The target is a DUF2624 domain-containing protein from Bacillaceae, possibly a single domain of it: MIKQMIITRLYQSTPQEIVEHGRNYGISVTDQEADKILTFIRTQKIDPFSEKDRQRTFQYISSSIDENVARKAEQLLYSLAKQFGMEHLL

The starting design is a 92-residue minibinder: NAALTLLAFLAMFVPGIGPLFLKAIVSVAAGAGLSGFSEEEKRKAFEEFLEFLEDVVEIKKKQYEENSDEEFDPDEFRKEAIEEYKEEFLNQ

Co-folded model of the target and the binder:
Amino acid sequence: MIKQMIITRLYQSTPQEIVEHGRNYGISVTDQEADKILTFIRTQKIDPFSEKDRQRTFQYISSSIDENVARKAEQLLYSLAKQFGMEHLL
Amino acid sequence: NAALTLLAFLAMFVPGIGPLFLKAIVSVAAGAGLSGFSEEEKRKAFEEFLEFLEDVVEIKKKQYEENSDEEFDPDEFRKEAIEEYKEEFLNQ
């Protein structure tokens, strides 16, 4: 049920929410790029709890959107682990 | 590195997940439960879960109204979600 709640929220996200969310983490993404990412998620039926599906999404961003966005996402992962006291996952 | 990609994905693409609720999701998914959380962190994570739950309740309400099939009971949905959180995250 909680996983389904997260999936529901993900699929109801807007490009504007993704742009704003990325800006909060220092990732600059255009409205068009955010729209492409959300379209990929919805059409490919991405499951956020599947590692395979998460990797497919990051690969899509790197190859079809902007390699710099994917690289900044890796920096974000490192920053988030530090911020949340989850460095042991690095 | 499944836990790290889960963290990054949810942080980037799921608006409204608070930081302690996010940490809780990832910690549980990694098999650690909330054993590393202080009591204050557990309380805050639950508060953030409740805020996220309300976002989802509003989404579900709109979906059911548009469908003209009004079988959605928000109080029942909240009750089930809170019970599941207690069982899965708080071991209660």

The site is mostly helical and largely hydrophobic. The binder's helix 1 lies among target residues that include Phe49, Arg54, Phe58 and Leu77, and its helix 2 meets target Phe84 and Met86. Helices 3 and 4 gather around the target's N-terminal stretch, including Met1, Ile2 and Met5. Every structure and binding outcome described here is computed, not measured. Each candidate is made from the best design so far, the incumbent, and compared with it.

If A32E is made in the starting design, binding is predicted to improve. Binder Ala32 sits in a loop with no steady target contact, whereas the longer, polar glutamate reaches target His88 and hydrogen-bonds to it. That added link probably explains the gain, and this candidate becomes the incumbent.

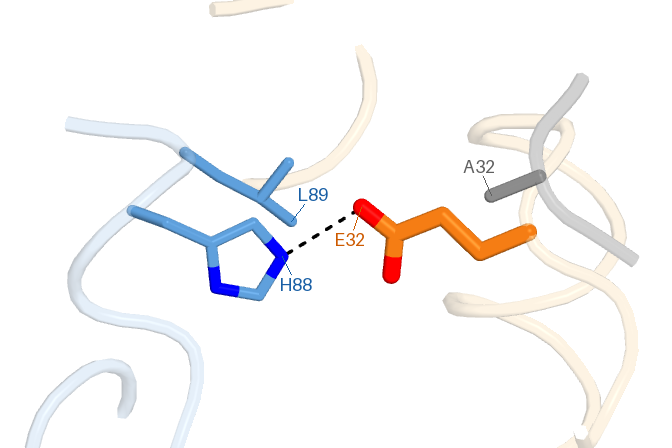
A32E, with the old side chain in gray, the new one in orange, and target His88 and Leu89 in blue. In every panel, a dashed line is a polar contact in that particular model; the text goes by what most predictions agree on, which may be fewer bonds.

The variant carrying L7I and F9L, both in helix 1, loses predicted affinity. Binder Ile7 still touches target Leu80 and Phe84. Binder Leu9 retains target Pro48, Arg54, Thr57 and Phe58 but gives up Leu10 and Ile46. The aromatic ring may fill this pocket better, though neither mutation is tested alone.

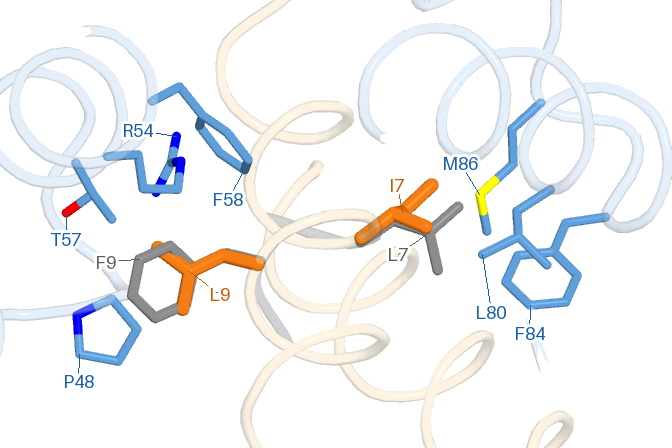
L7I and F9L with target Pro48, Arg54, Phe58, Leu80 and Phe84.

The computed effect of E65K on binding, judged against the incumbent, is neutral. This helix 3 position has no steady target contact with either side chain, which may be why reversing its charge matters little. The mutation is not kept.

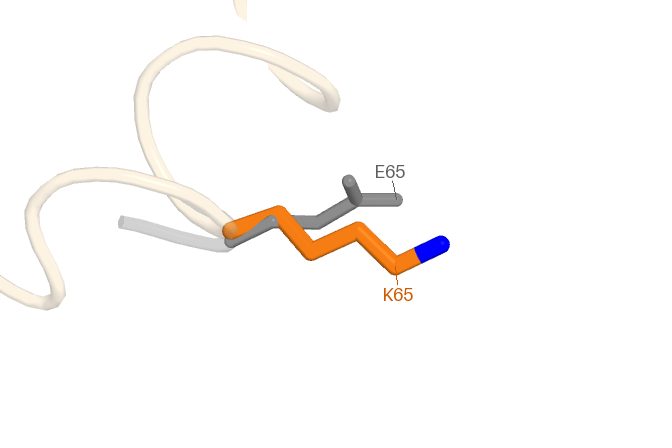
E65K, with no target residue close enough to be drawn.

If T5S and L7G are made together, binding is expected to improve. In helix 1, serine preserves the threonine's hydrogen bond to target Arg54, while glycine gives up target Phe84 and only grazes Leu80. Nearby, binder Ala8, Leu10 and Met12 gain target Leu76, Ile6 and Phe58, respectively. Less bulk may let the helix settle more closely, but the credit belongs to the pair, and both join the incumbent.

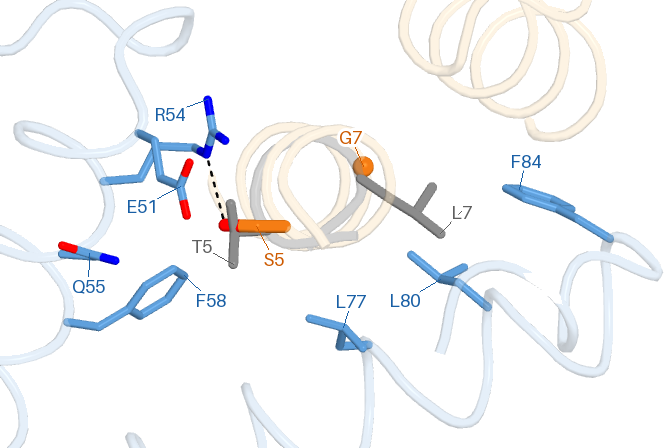
T5S and L7G with target Arg54, Leu80, Phe84 and their neighbors.

The A2K variant keeps about the same predicted affinity. At the start of helix 1, lysine adds a contact with target Glu51, to no evident benefit despite their opposite charges. The backbone hydrogen bond to target Arg54 forms with either residue. The incumbent retains Ala2.

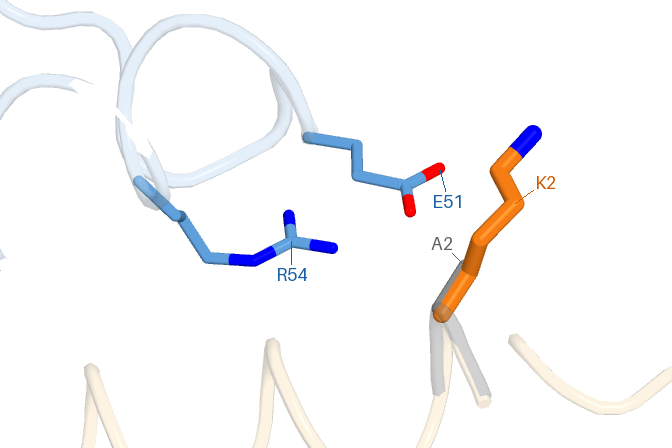
A2K with target Glu51 and Arg54.

The modelled effect of L22G is a reduction in binding. Leu22, in the binder's helix 2, rests against target Leu80 and Phe84, and glycine leaves only a faint touch on Phe84. Uncovering this hydrophobic patch is the likely cost, and glycine may also loosen the helix.

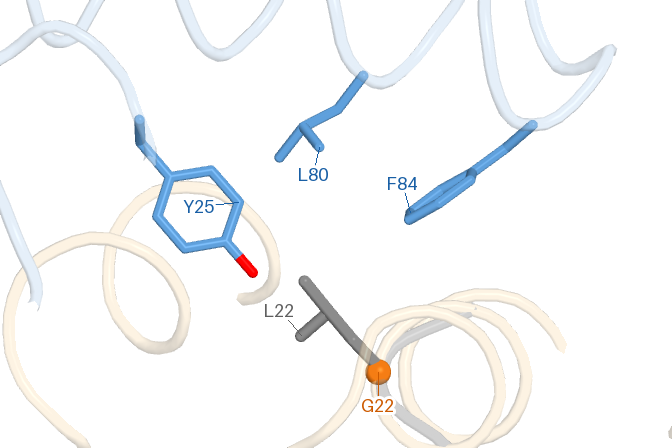
L22G with target Tyr25, Leu80 and Phe84.

If A11L and F89K are combined, predicted binding is severely compromised. Binder Ala11 lies against target Tyr25 and makes a backbone hydrogen bond to His21. The leucine instead meets target Pro48 and Phe49, and binder Ser5 loses its bond to target Arg54, suggesting that helix 1 is displaced. In helix 4, lysine nearly abandons the phenylalanine's hydrophobic contact with target Ile2. Either mutation could be responsible.

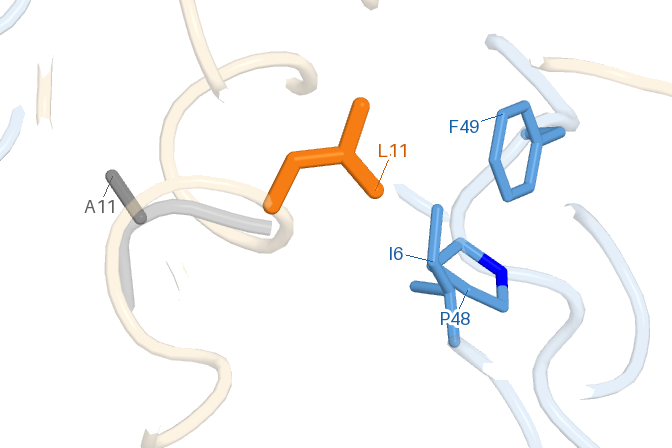
A11L, with the old binder laid onto the new pose, beside target Ile6, Pro48 and Phe49.

The L10Q variant is predicted to lose affinity. Both side chains reach target Ile6 from helix 1, so the local contacts do not explain the result, although binder Phe77 loses target Met5 elsewhere. A polar amide plausibly suits this hydrophobic neighborhood less well than leucine.

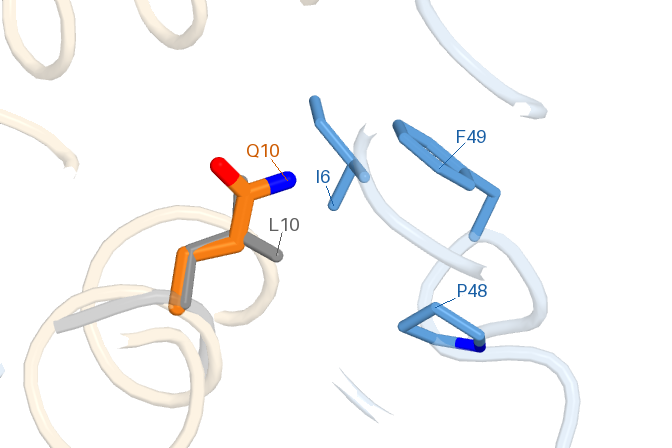
L10Q with target Ile6, Pro48 and Phe49.

The joint effect of L6M and V56W is a reduction in computed binding. Binder Met6 keeps target Phe49 and adds Arg54. In helix 3, tryptophan keeps the valine's contact with target Met5, hydrogen-bonds to that residue's backbone and reaches target Thr8. These added contacts do not explain the loss, though the large ring may be awkward to accommodate.

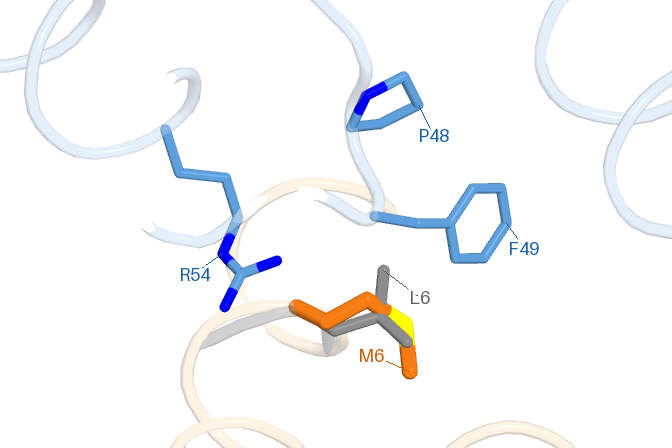
L6M with target Pro48, Phe49 and Arg54.

If E80I is made, binding is expected to be essentially untouched. Glutamate and isoleucine both meet target Met1 from helix 4, so a more hydrophobic side chain seems to offer no advantage here. The incumbent keeps Glu80.

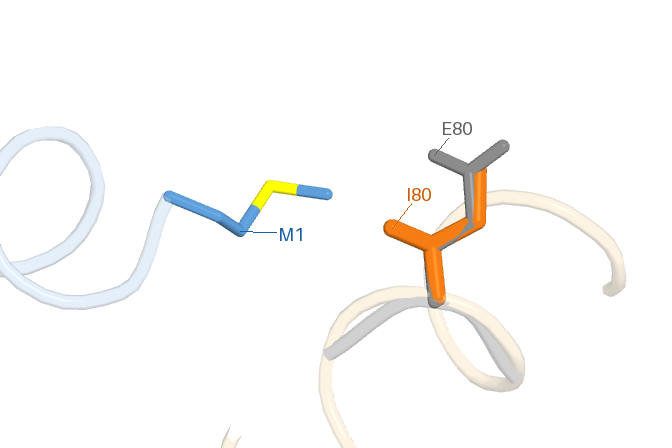
E80I with target Met1.

The candidate with F52Y and E88I loses modelled affinity. In helix 3, tyrosine keeps the phenylalanine's contacts with target Met5, Ile6 and Arg9 and adds a hydrogen bond to the Met5 backbone. Binder position 88, in helix 4, has no steady target contact either way. The contacts leave the loss unexplained; burying a hydroxyl or exposing an isoleucine could each carry a cost.

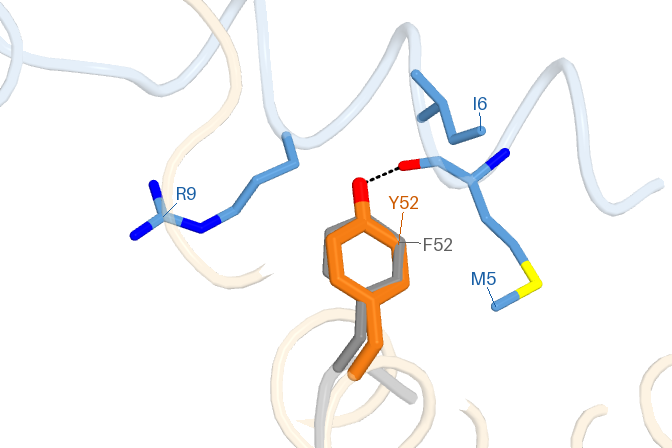
F52Y with target Met5, Ile6 and Arg9.

The predicted effect of L4E with L22A is a large reduction in binding. Leu4, in the binder's helix 1, nestles among target Leu77, Ala81, Leu89 and Leu90, and glutamate retains only Leu90. Binder Ala22 falls short of target Leu80 and Phe84. A charge in a hydrophobic pocket probably compounds the cost of shortening position 22, already seen with glycine.

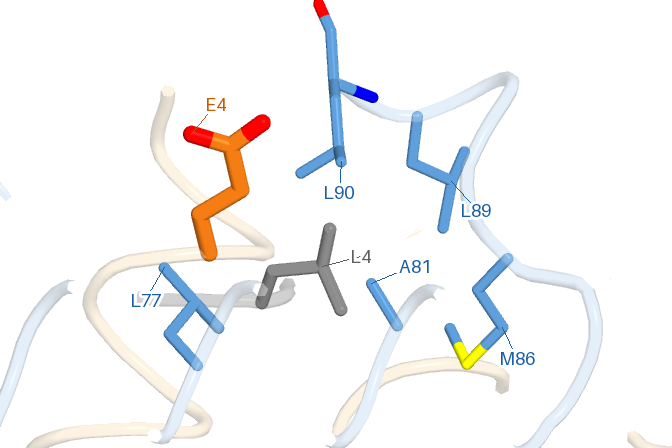
L4E with target Leu77, Ala81, Met86, Leu89 and Leu90.

If I17A and F77Q are introduced, binding is expected to suffer. The binder's loop residue Ile17 brushes target Ile6 and Tyr25, while alanine has no steady contact. In helix 4, Phe77 covers target Met1 and Met5, but glutamine only skims Met1. Both mutations remove hydrophobic surface, and their shares of the loss cannot be separated.

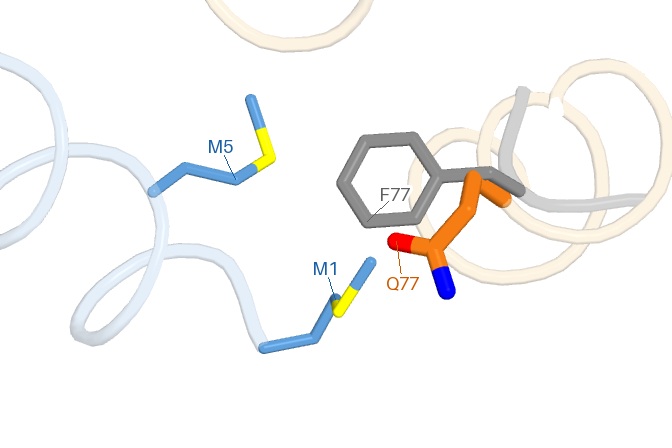
F77Q with target Met1 and Met5.

The variant combining L10I and L22V loses computed affinity. Binder Ile10 still meets target Ile6, whereas binder Val22 holds target Phe84 but no longer reaches Leu80. This fits the other shortenings of position 22, though both new residues are beta-branched and may also suit their helices less well than leucine.

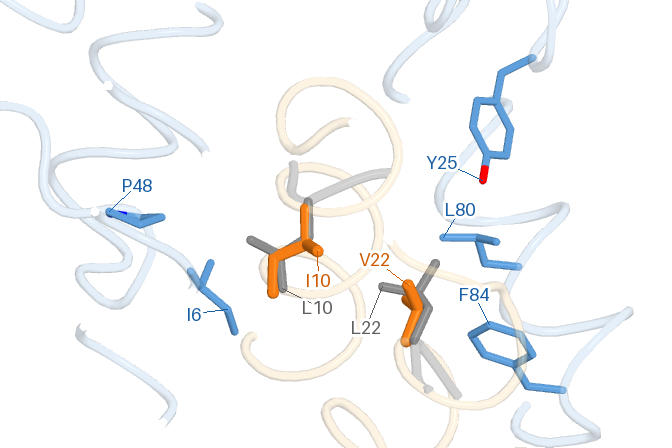
L10I and L22V with target Ile6, Tyr25, Pro48, Leu80 and Phe84.

Judged against the incumbent, the predicted effect of L6A is neutral. Alanine gives up the leucine's contact with target Phe49 and lies just within reach of Pro48 and Arg54. One helical turn along, binder Leu10 picks up target Pro48 and Phe49, which may compensate. The incumbent retains Leu6.

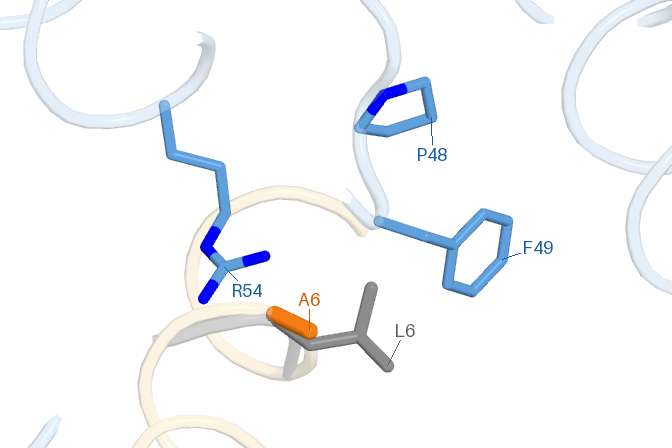
L6A with target Pro48, Phe49 and Arg54.

If L4W and F52M are made together, modelled binding falls sharply. Tryptophan keeps the leucine's partners and spreads onto target Leu80, Phe84 and Met86, while binder Val26 loses Met86, perhaps through crowding. Binder Met52 retains target Met5 but lacks the ring's contacts with Ile6 and Arg9. An overfilled pocket, an underfilled one or both could account for the drop.

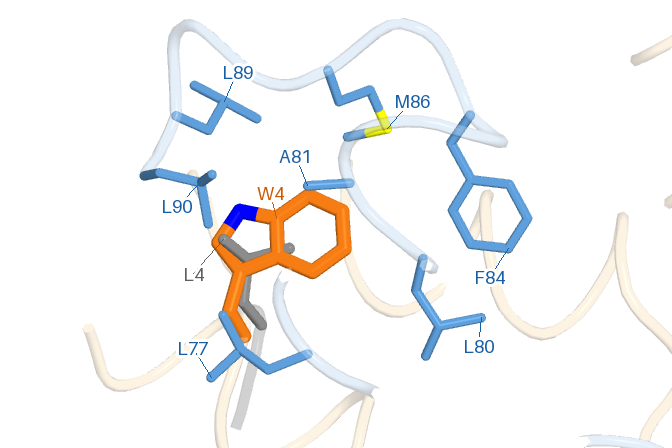
L4W with target Leu77, Leu80, Ala81, Phe84, Met86, Leu89 and Leu90.

The candidate with N1S and E88K gains predicted affinity. At the binder's N-terminus, serine stays against target Leu89 but loses the asparagine's hydrogen bond to its backbone. Binder position 88 still has no steady target contact, and binder Phe13 trades target Ile37 for Ile61. These changes do not clearly explain the gain, and neither mutation is isolated. Both pass into the incumbent.

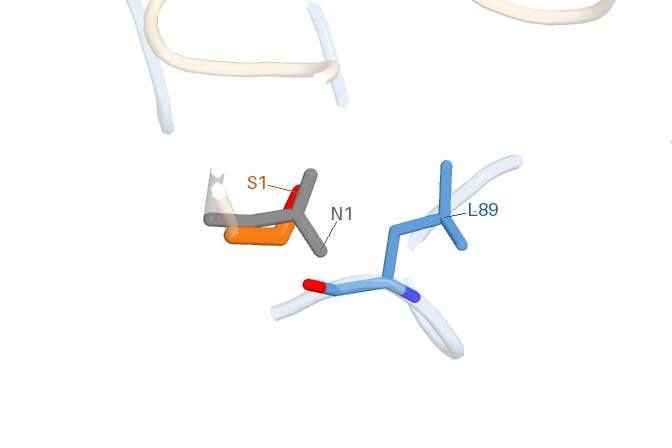
N1S with target Leu89.

The effect of V14F on modelled binding is neutral. In the loop after helix 1, valine touches target Ile6, Arg9 and Leu10, and phenylalanine drops Leu10. Gains and losses elsewhere may cancel: binder Phe13 acquires target Ile37 and Ile41, while binder Pro15 loses target Arg9. The mutation is not carried forward.

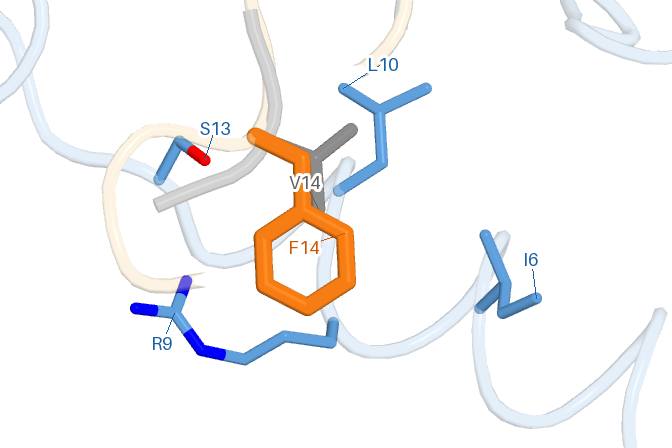
V14F with target Ile6, Arg9, Leu10 and Ser13.

If L4V is made, binding is predicted to weaken. Valine keeps target Leu77, Ala81 and Leu89 but misses Leu90, and binder Glu32 no longer rests against target His88. Together with the glutamate and tryptophan candidates, each of which carries a second mutation, this suggests a pocket suited to leucine's size and hydrophobicity.

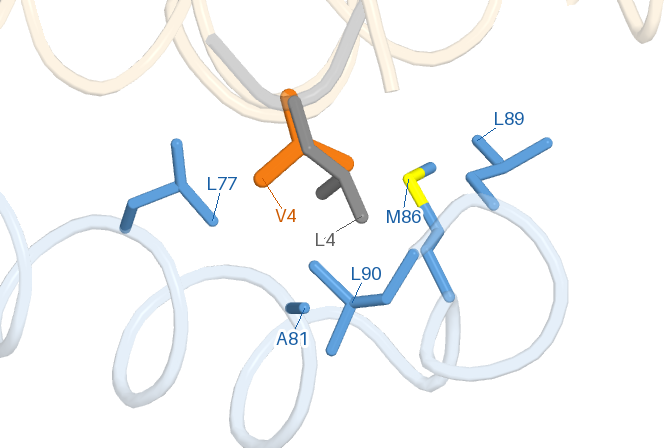
L4V with target Leu77, Ala81, Met86, Leu89 and Leu90.

The best design overall carries N1S, T5S, L7G, A32E and E88K. It is predicted to bind far better than the starting design, and its interface is modelled with confidence.

Its sequence is: SAALSLGAFLAMFVPGIGPLFLKAIVSVAAGEGLSGFSEEEKRKAFEEFLEFLEDVVEIKKKQYEENSDEEFDPDEFRKEAIEEYKEKFLNQ

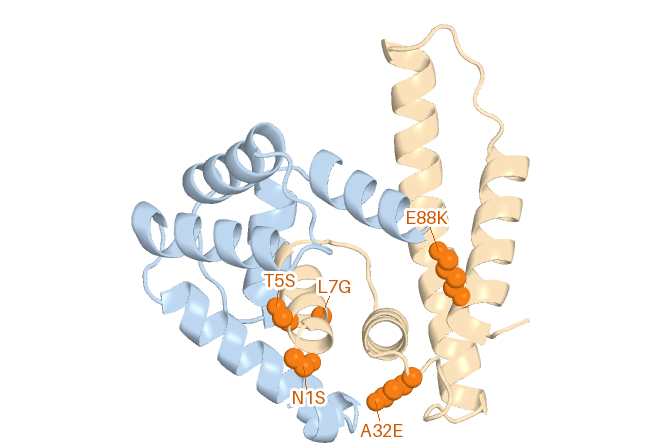
The whole final complex, with the target in pale blue, the binder in pale orange and the side chains that differ from the start as orange spheres.

Against this target, the predictions favor hydrophobic side chains of well-matched size. The clearest evidence, from single mutations, is for leucine at three binder positions: position 4 in the pocket of target Leu77, Ala81, Leu89 and Leu90, position 10 beside target Ile6, and position 22 across target Leu80 and Phe84. Paired mutations suggest, less firmly, keeping binder Phe9 by target Pro48 and Phe58, and binder Phe52, Phe77 and Phe89 around the target's N-terminal stretch.

The predictions also favor small residues along part of helix 1, namely Ser5 and Gly7 as a pair and probably Ala11. Among polar contacts, they favor binder Glu32 reaching target His88. The final model also keeps the hydrogen bond from binder Ser5 to target Arg54, and those from the untested binder Glu84 to the backbone of target Met1 and Ile2. Binder Ser1 and Lys88 are favored together for no clear reason, and positions 2, 6, 14, 65 and 80 each tolerate the single mutation tried there.

The changes to avoid, on these predictions, are shortening binder Leu4 or Leu22, placing polar or charged groups at the main hydrophobic contacts, and probably adding bulk at binder positions 4, 11 or 56. An extra contact or hydrogen bond does not by itself bring better predicted binding.